User: The target is formate dehydrogenase from an unclassified member of the Porticoccaceae, possibly just one domain of it: MSESKLQRLVDMINQIALNMSANGGEQMVADQVAQHLEKFWAPPMKALITQQPLGVDIGLTPIAQIAVQSLLKIQQAKLD
The starting binder is an antibody Fv with a heavy chain (HC) and a light chain (LC), each numbered sequentially from its first residue: VH: QVQLQESGPGLVAPSQSLSITCTVSGFSLTSYAVNWVRQPPGKGLEWLGMITWEGNTKYNSALKSRLSISKDNSKSQVFLKMNSLHTDDTARYYCARQPTHEFDYWGQGTTLTVSS VL: DIVLTQSPASLSASVGETVTITCRASGNLINIIAWYQQKQGKSPQLLVYYADELADGVPSRFSGSGSGTQYSLKINSLQPDDFGSYYCQHHFLGLTTFGGGTKLEIK

Backbone model:
């Protein structure tokens, strides 16, 4: 998959998180974003976001980065 | 090569039930959601429902009492069932793949005519 | 529920012209909007998603724009093969809605 596809997914997450920011505090918004991605984004699309090397800045806003970390925890909880 | 193909009965009498099959290839039903959309002759697109890779479903609220979507991952098939048909259900029925919010691949559609 | 209102419902234009089709929403779409082309007798095909991202293989003369409750599809340098119907679509939390469509006729 190309880097342009990753950037499109990053832009989408940032915008979703921005729009949900009126719903409450940072962690609550991030959890809502993570649930949306888990339920409605295809697994290959989620994998692109969660498989990035540790410490690499792909352009996620602070709330969006927390959302992706929450998503990763949800996915890891489903393994074993 | 991603493909979706609908197949159905073509002609059904009122009050009977419809079963349409969407056969997919080039991707796994465990990796993508599939949506059903219909289009009456000369009219616009109407979303019917979806099934996720995990098997969860959502339906158009106006139609959900008559709709059931299911799948068989091993056969690469998604099924649309609709009960209590009437002539207003005459339409072309499509299945489409969903990566995020968009429907990136569509089947060619199959026509259902509800007539006595 | 979100309602999508497309305008115009139909239009005619000549080859080489530029046309704009609009989709107005009853609530904020947060750029989660896609556009489809449906040629006569064919299935819909994805043109644009996430308001302004071109789908693979779509010519650059198509473009999407907008934010909030108002979005547009622009077709530059209209070609004979562009006639047909165009639909906007929104999805959120598993639910999908379509606009009513715009029929584009080539003079």
């Amino acid at each position: 998959m190309s880097e342009s596809k990753l950037q499109r997914l990053v832009d989408m997450i940032n915008q979703i998180a921005l729009n949900m920011s009126a719903n409450g505090g940072e962690q609550m918004v991030a959890d809502q974003v993570a649930q949306h991605l888990e339920k409605f984004w295809a697994p290959p699309m989620k994998a692109l976001i969660t498989q990035q090397p540790l410490g690499v800045d792909i352009g996620l806003t602070p709330i969006a980065q927390i959302a992706v970390q929450s998503l990763l925890k949800i996915q890891q909880a489903k393994l074993d | 090569q991603v493909q979706l193909q609908e197949s159905g009965p073509g002609l059904v009498a009122p009050s009977q039930s419809l079963s349409i099959t969407c056969t997919v290839s080039g991707f796994s039903l465990t990796s993508y959601a599939v949506n059903w959309v219909r289009q009456p002759p000369g009219k616009g697109l109407e979303w019917l429902g979806m099934i996720t890779w995990e098997g969860n479903t959502k339906y158009n609220s106006a139609l959900k009492s008559r709709l059931s979507i299911s799948k068989d991952n091993s056969k690469s098939q998604v099924f649309l069932k609709m009960n209590s048909l009437h002539t207003d259900d005459t339409a072309r029925y499509y299945c489409a793949r969903q990566p995020t919010h968009e429907f990136d691949y569509w089947g060619q559609g199959t026509t259902l005519t509800v007539s006595s | 529920d979100i309602v999508l209102t497309q305008s115009p419902a139909s239009l005619s234009a000549s080859v080489g012209e530029t046309v704009t089709i609009t989709c107005r929403a009853s609530g904020n779409l947060i750029n989660i909007i896609a556009w489809y082309q449906q040629k006569q007798g064919k299935s819909p095909q994805l043109l644009v998603y996430y308001a302004d991202e071109l789908a693979d293989g779509v010519p650059s003369r198509f473009s999407g724009s907008g934010s909030g409750t108002q979005y547009s599809l622009k077709i530059n340098s209209l070609q004979p093969d562009d006639f047909g119907s165009y639909y906007c679509q929104h999805h959120f939390l598993g639910l999908t809605t379509f606009g009513g469509g715009t029929k584009l006729e080539i003079k």
Everything said here about structure or binding is computed from structure predictions, not measured. Would the HC p.Thr100Ser mutant, changed in CDR-H3, be a stronger or a weaker candidate for binding the target?

Reply: Weaker, by prediction, so the starting design remains the parent. HC Thr100 rests against target Met12, Trp41 and Met45, while the modelled serine has no reliable placement. Serine lacks threonine's methyl group, so it probably offers this greasy patch less.

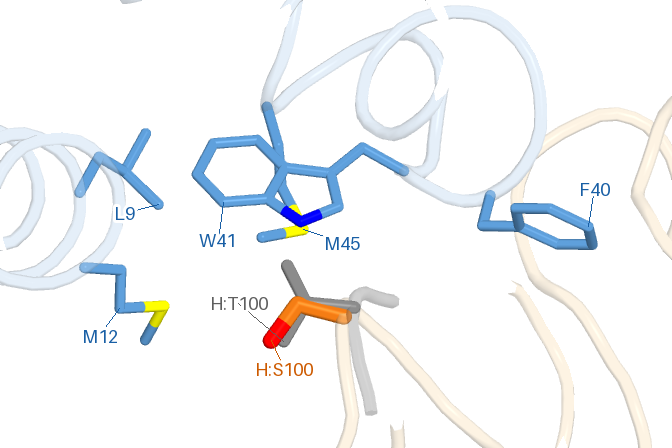
HC p.Thr100Ser, with the old side chain in gray, the new one in orange and target Leu9, Met12, Phe40, Trp41 and Met45 in blue. In every panel, a dashed line is a polar contact in that particular model; the text follows the consensus of the predictions, so the two can differ.

User: Next is LC p.Leu93Phe, in CDR-L3. Does this mutant retain less affinity for the target than the parent?

Reply: No, it is predicted to hold more, and it becomes the parent. LC Leu93 touches only target Phe40. The phenylalanine keeps that contact and also reaches Met20 and His36, and HC His101 picks up a hydrogen bond to Trp41. The likely reason is that a larger aromatic ring covers more of this mostly nonpolar surface.

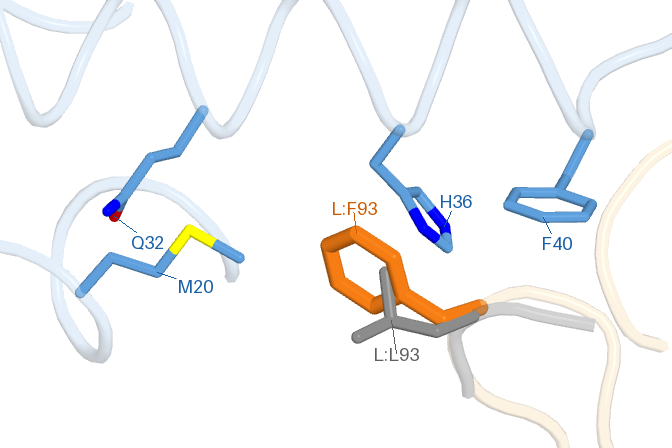
LC p.Leu93Phe beside target Met20, Gln32, His36 and Phe40.

User: Up, down or flat: predicted binding after HC p.Tyr32Leu/LC p.Tyr49Phe/LC p.Gly94Thr, in CDR-H1, the light-chain framework and CDR-L3?

Reply: Down, by a large margin, and the parent stays. In the parent, HC Tyr32 lies against target Ala42 and Pro44, LC Tyr49 hydrogen-bonds to Arg8 and touches Met12, and LC Gly94 only grazes Phe40. None of the replacements is placed with confidence. Phenylalanine has no hydroxyl with which to keep the Arg8 bond, which may contribute, but the three substitutions can't be separated.

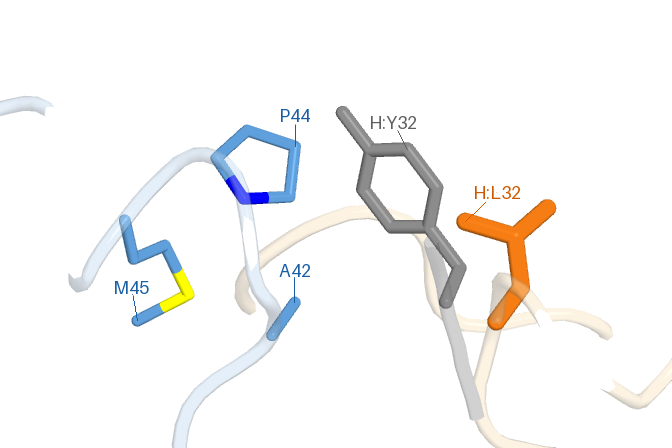
HC p.Tyr32Leu near target Ala42, Pro44 and Met45.

User: If HC p.Pro99Tyr were made in CDR-H3, would predicted binding to the target suffer?

Reply: Yes, it would suffer badly, so the parent is unchanged. HC Pro99 forms a backbone-to-backbone hydrogen bond with target Ala42 and touches Met45, whereas the tyrosine has no trustworthy position in the model. Its extra bulk may be hard to fit in this version of the loop, though the contacts don't settle the cause.

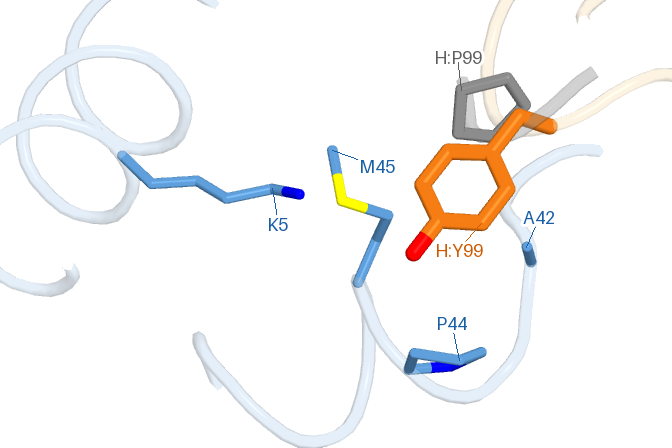
HC p.Pro99Tyr near target Lys5, Ala42, Pro44 and Met45.

User: Now HC p.Glu54Asp/p.Pro99Tyr/p.Thr100Met, one substitution in CDR-H2 and two in CDR-H3. Is predicted binding lower or higher with all three?

Reply: Higher, by a large margin, and this mutant becomes the parent. HC Glu54 sits near the like-charged target Glu38 and pairs with Lys78; Asp54 pairs with Lys39 instead. HC Tyr99 keeps the backbone bond to Ala42 and lies against Ala42 and Met45. HC Met100 adds Leu9 to the Met12, Trp41 and Met45 contacts of threonine, plausibly because its side chain is longer and more hydrophobic. HC p.Pro99Tyr alone is predicted to hurt, so its value seems to depend on its companions; how the gain divides among the three is unknown.

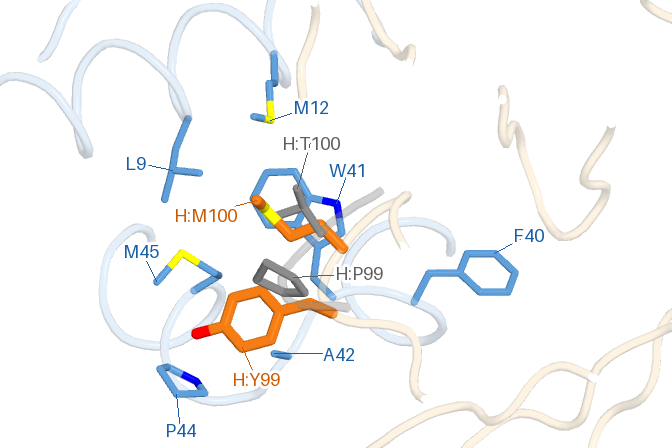
HC p.Thr100Met and HC p.Pro99Tyr with target Leu9, Met12, Phe40, Trp41, Ala42, Pro44 and Met45.

User: Were the binder to carry LC p.Gly94Trp, in CDR-L3, how would it fare against the target relative to the parent?

Reply: Likely far worse, so the parent holds. LC Gly94 makes only marginal contact with target Phe40. The tryptophan lies against both Lys39 and Phe40, yet HC Asp54 loses its packing on Lys39. The large side chain perhaps crowds its neighbors, so added contact does not bring a predicted gain.

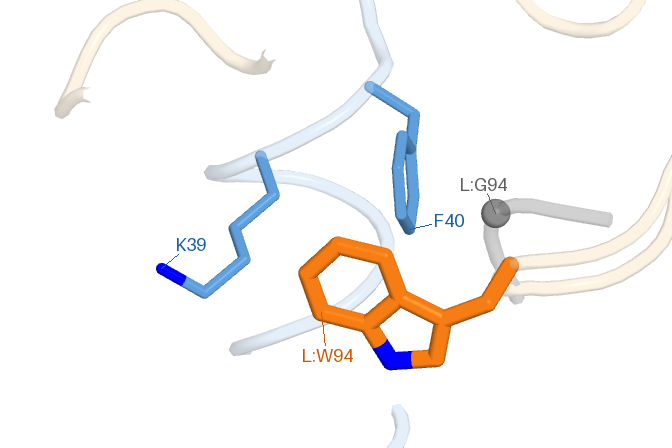
LC p.Gly94Trp beside target Lys39 and Phe40.

User: Would the HC p.Tyr99Gln/LC p.Tyr50Phe mutant, changed in CDR-H3 and CDR-L2, be a stronger or a weaker candidate?

Reply: Much weaker, according to the predictions, and the parent stays. HC Gln99 keeps contact with target Met45 but loses Ala42, including the backbone hydrogen bond. LC Phe50 still touches Met12, but without a hydroxyl it can't keep tyrosine's hydrogen bond to Asp11. Either loss could matter, and the pair doesn't show which does.

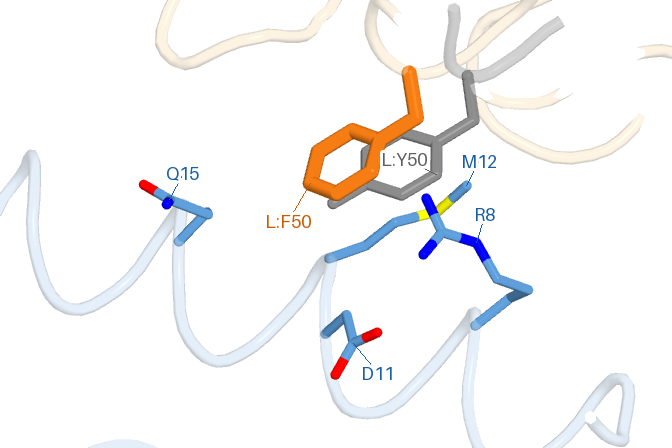
LC p.Tyr50Phe near target Arg8, Asp11, Met12 and Gln15.

User: Does HC p.Tyr99Pro/p.His101Leu, both in CDR-H3, retain less affinity for the target than the parent?

Reply: Yes, far less by prediction, so the parent is kept. HC Tyr99 has its Ala42 and Met45 contacts, and HC His101 hydrogen-bonds to target His36 and Trp41 while lying against Met12 and Trp41. Neither new residue is positioned reliably. Leucine's side chain can't form hydrogen bonds, a probable part of the loss, but proline changes at the same time.

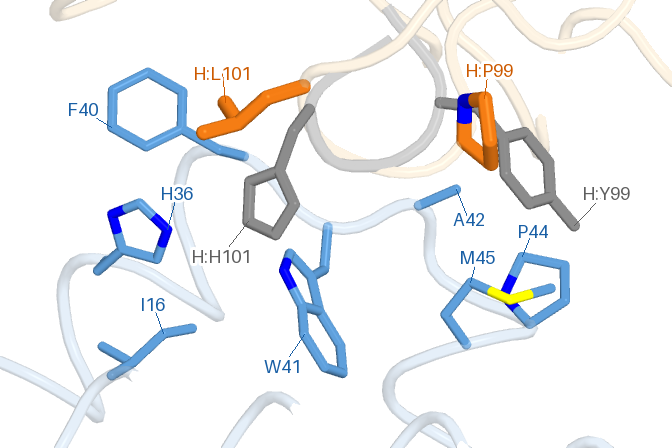
HC p.Tyr99Pro and HC p.His101Leu with target Ile16, His36, Phe40, Trp41, Ala42, Pro44 and Met45.

User: Up, down or flat: predicted binding after HC p.His101Val/LC p.His91Tyr/LC p.Gly94Asp, one substitution in CDR-H3 and two in CDR-L3?

Reply: Down, and steeply; the parent remains. HC His101 has the polar contacts just described, LC His91 lies against target Phe40, and LC Gly94 merely skims that same residue. The model gives no dependable placement for any replacement. Valine, like leucine, can't replace histidine's hydrogen bonds, but the light-chain changes may also contribute.

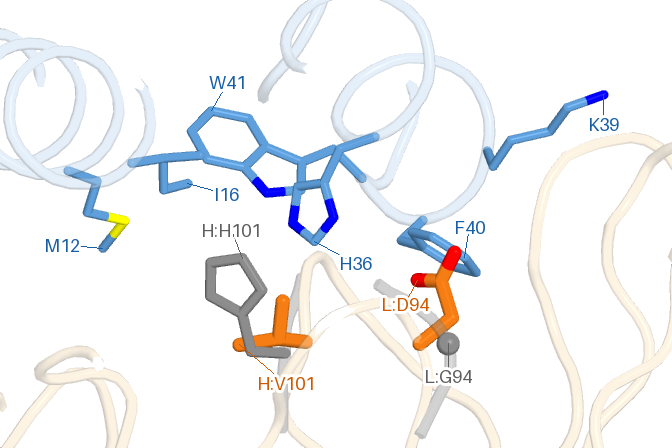
HC p.His101Val and LC p.Gly94Asp, laid onto the earlier design's pose, with target Met12, Ile16, His36, Lys39, Phe40 and Trp41.

User: If LC p.Asp52Val were made in CDR-L2, would predicted binding suffer?

Reply: Yes, severely, and the parent is unchanged. LC Asp52 forms a salt bridge with target Arg8; Val52 has no stable contact with the target, and LC Tyr50 also loses its hydrogen bond to Asp11. The simplest inference is that an uncharged side chain leaves the arginine without one of its acidic partners.

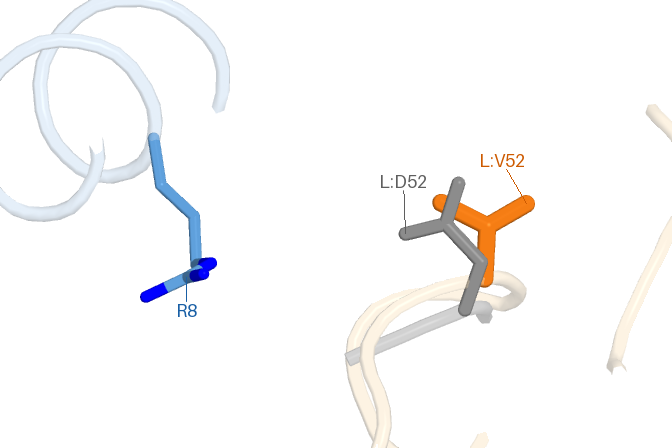
LC p.Asp52Val near target Arg8.

User: Consider HC p.Asn56Asp, in CDR-H2. Is predicted binding lower or higher?

Reply: Higher, and the mutant becomes the parent. HC Asn56 has only slight contact with target Lys39, while Asp56 forms a salt bridge with it. Adding a negative charge beside a lysine probably accounts for the gain.

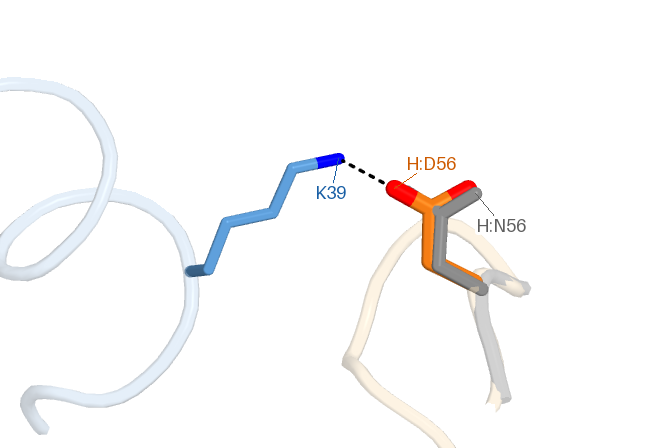
HC p.Asn56Asp beside target Lys39.

User: Were the binder to carry HC p.His101Tyr, in CDR-H3, how would it fare relative to the parent?

Reply: Likely far worse, so the parent stays. Tyr101 keeps the hydrogen bonds to target His36 and Trp41 and even adds packing on His36. Elsewhere, though, HC Thr52 loses Phe40, and LC Ile32 and LC Phe92 both lose Ile16. The larger side chain may disturb the surrounding fit, even with its own contacts intact.

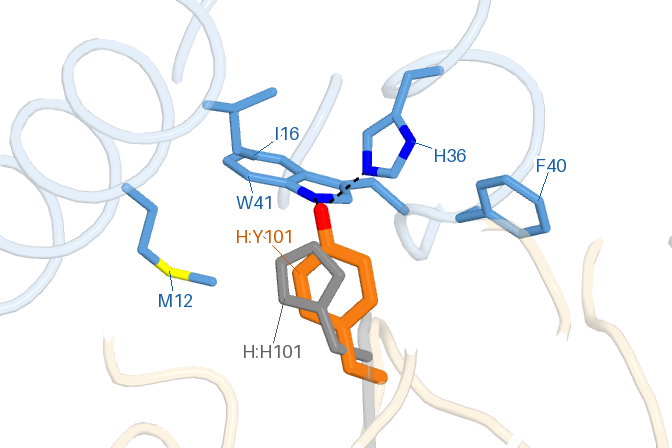
HC p.His101Tyr with target Met12, Ile16, His36, Phe40 and Trp41.

User: Would the HC p.Asp54Lys/p.Tyr99Pro mutant, changed in CDR-H2 and CDR-H3, be a stronger or a weaker candidate?

Reply: Much weaker, the predictions suggest, and the parent is kept. HC Asp54 pairs with target Lys39; Lys54 instead sits near the like-charged Lys78. HC Pro99 retains the backbone bond to Ala42 but loses tyrosine's side-chain contacts. Charge repulsion is a reasonable partial explanation, though the two effects remain mixed.

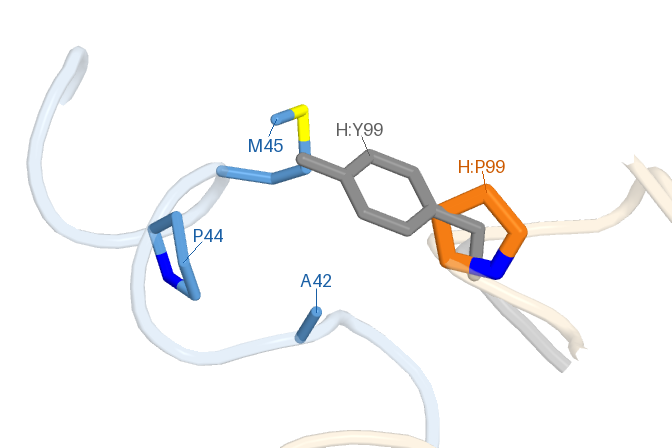
HC p.Tyr99Pro near target Ala42, Pro44 and Met45.

User: Does LC p.Tyr50Gly/p.Phe93Tyr, in CDR-L2 and CDR-L3, retain less affinity for the target than the parent?

Reply: Yes, far less by prediction, and the parent stands. LC Gly50 gives up tyrosine's contacts with target Arg8 and its bond to Asp11. LC Tyr93 keeps His36 and gains Phe40 but loses Ile16, Met20 and Gln32, and the whole binder shifts in the model. Glycine's missing side chain likely contributes, but the pair doesn't isolate it.

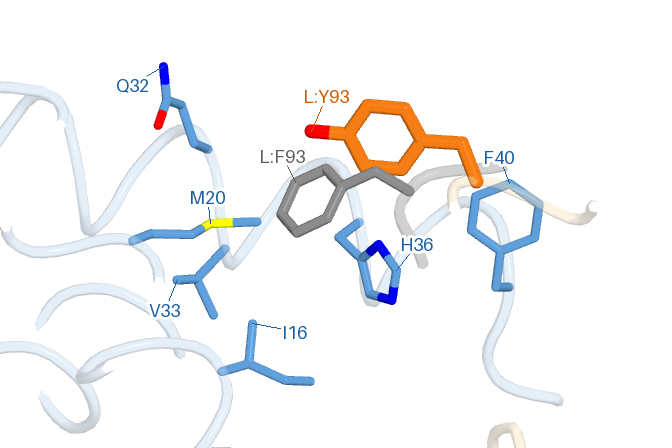
LC p.Phe93Tyr with target Ile16, Met20, Gln32, Val33, His36 and Phe40.

User: Up, down or flat: predicted binding after HC p.Thr52Arg, in CDR-H2?

Reply: Down, by a wide margin, so the parent doesn't change. HC Thr52 lies against target Lys39 and Phe40, and the arginine can't be placed with confidence. A positive charge so close to Lys39 is probably unwelcome, and the added length may not help either.

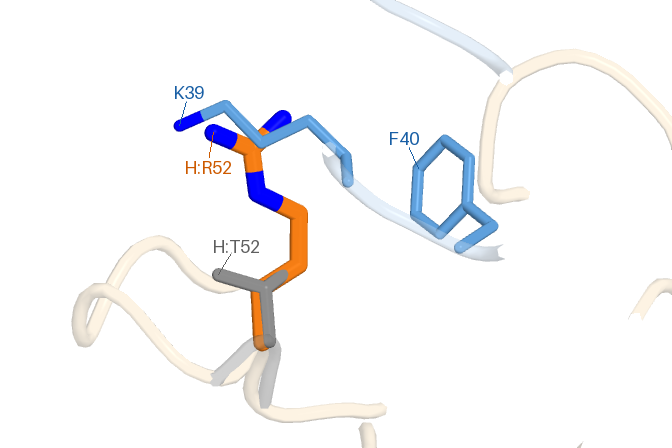
HC p.Thr52Arg, laid onto the earlier design's pose, beside target Lys39 and Phe40.

User: If HC p.Met100Leu/LC p.Asp52Lys/LC p.Gly94Leu were made, in CDR-H3, CDR-L2 and CDR-L3, would predicted binding suffer?

Reply: Yes, heavily, and the parent remains. HC Met100 touches target Leu9, Met12, Trp41 and Met45, LC Asp52 pairs with Arg8, and LC Gly94 scarcely meets Phe40. All three replacements lack a credible position. Putting lysine where an acid faces Arg8 would swap attraction for repulsion, a likely contributor that this set can't isolate.

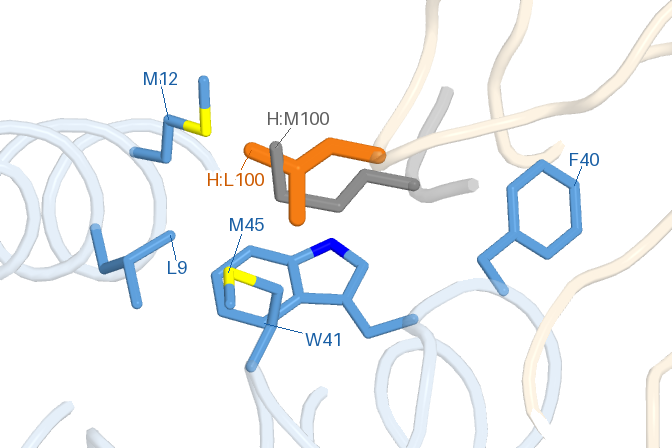
HC p.Met100Leu with target Leu9, Met12, Phe40, Trp41 and Met45.

User: Take HC p.Met50Val/p.Trp53Val, both in CDR-H2. Is predicted binding lower or higher?

Reply: Higher, and this mutant becomes the parent. HC Val50 keeps methionine's contact with target Phe40. HC Trp53 hydrogen-bonds to the backbone of Glu38 and touches Glu38, Lys39 and Lys78; Val53 keeps only Lys39. In exchange, HC Gln98 gains Phe40, LC Phe92 gains Asn19 and LC Phe93 gains Val33. Smaller side chains may let the rest settle better, but neither substitution is tested alone.

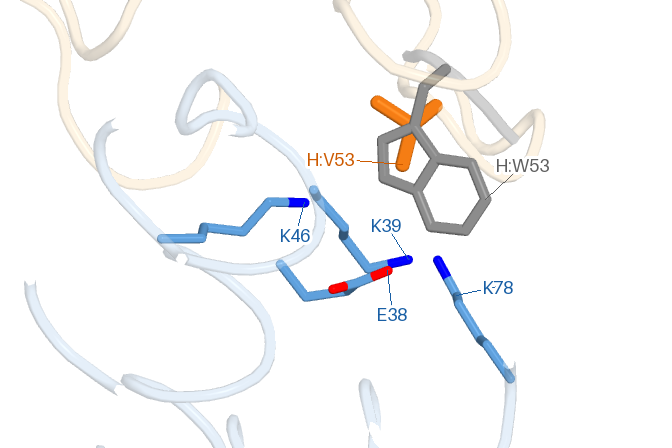
HC p.Trp53Val near target Glu38, Lys39, Lys46 and Lys78.

User: Were the binder to carry HC p.Tyr32Phe/HC p.Thr52Asn/LC p.Ile32Leu, in CDR-H1, CDR-H2 and CDR-L1, how would it fare relative to the parent?

Reply: Likely on par, so the parent is retained. All three replacements keep their predecessors' contacts: HC position 32 with target Ala42 and Pro43, HC position 52 with Lys39 and Phe40, and LC position 32 with Ile16. HC Asp54 does switch its salt bridge from Lys39 to Lys78. Similar size and unchanged charge plausibly explain the small net effect.

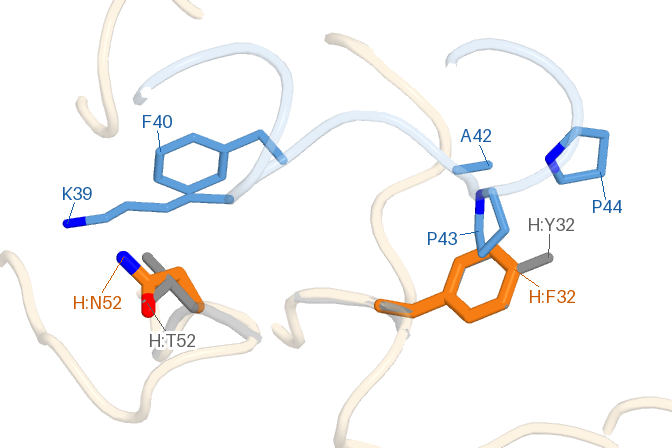
HC p.Tyr32Phe and HC p.Thr52Asn with target Lys39, Phe40, Ala42, Pro43 and Pro44.

User: Which design is the overall best, and what does this target want from a binder?

Reply: The best is the parent carrying HC p.Met50Val/p.Trp53Val/p.Glu54Asp/p.Asn56Asp/p.Pro99Tyr/p.Thr100Met and LC p.Leu93Phe, predicted to bind far better than the starting design: VH: QVQLQESGPGLVAPSQSLSITCTVSGFSLTSYAVNWVRQPPGKGLEWLGVITVDGDTKYNSALKSRLSISKDNSKSQVFLKMNSLHTDDTARYYCARQYMHEFDYWGQGTTLTVSS VL: DIVLTQSPASLSASVGETVTITCRASGNLINIIAWYQQKQGKSPQLLVYYADELADGVPSRFSGSGSGTQYSLKINSLQPDDFGSYYCQHHFFGLTTFGGGTKLEIK

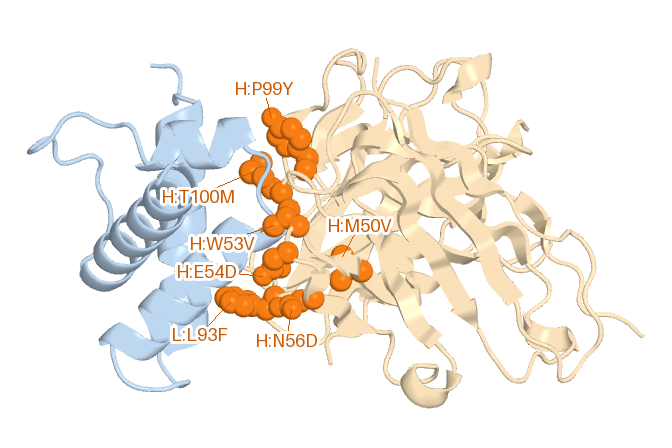
The whole final complex, with the target in pale blue, the binder in pale orange and the side chains that differ from the start as orange spheres.

The predictions favor matching the target's positive charges with acids. Aspartate at HC 56 faces Lys39, with the clearest support because it is tested alone. HC Asp54 also pairs with Lys39, though its own share is untested. LC Asp52 pairs with Arg8, and losing it alone is costly. Positive charge at HC 52 is disfavored; at HC 54 and LC 52 it appears only in losing combinations.

Around target Met12, Phe40, Trp41 and Met45, they favor hydrophobic and aromatic side chains that fit. LC Phe93 beats leucine on its own. HC Tyr99 and HC Met100 work together with HC Asp54, but Tyr99 fails alone in the earlier loop, so that position depends on context. HC His101 seems to need both its hydrogen bonds and its modest size: tyrosine keeps the bonds and still loses.

Bulk is not a safe bet. LC Gly94 is best left alone, as tryptophan hurts by itself and the other replacements appear only in losing sets. Valines at HC 50 and 53 help as a pair. LC Tyr50 also looks worth keeping, though both of its replacements are tested alongside other changes.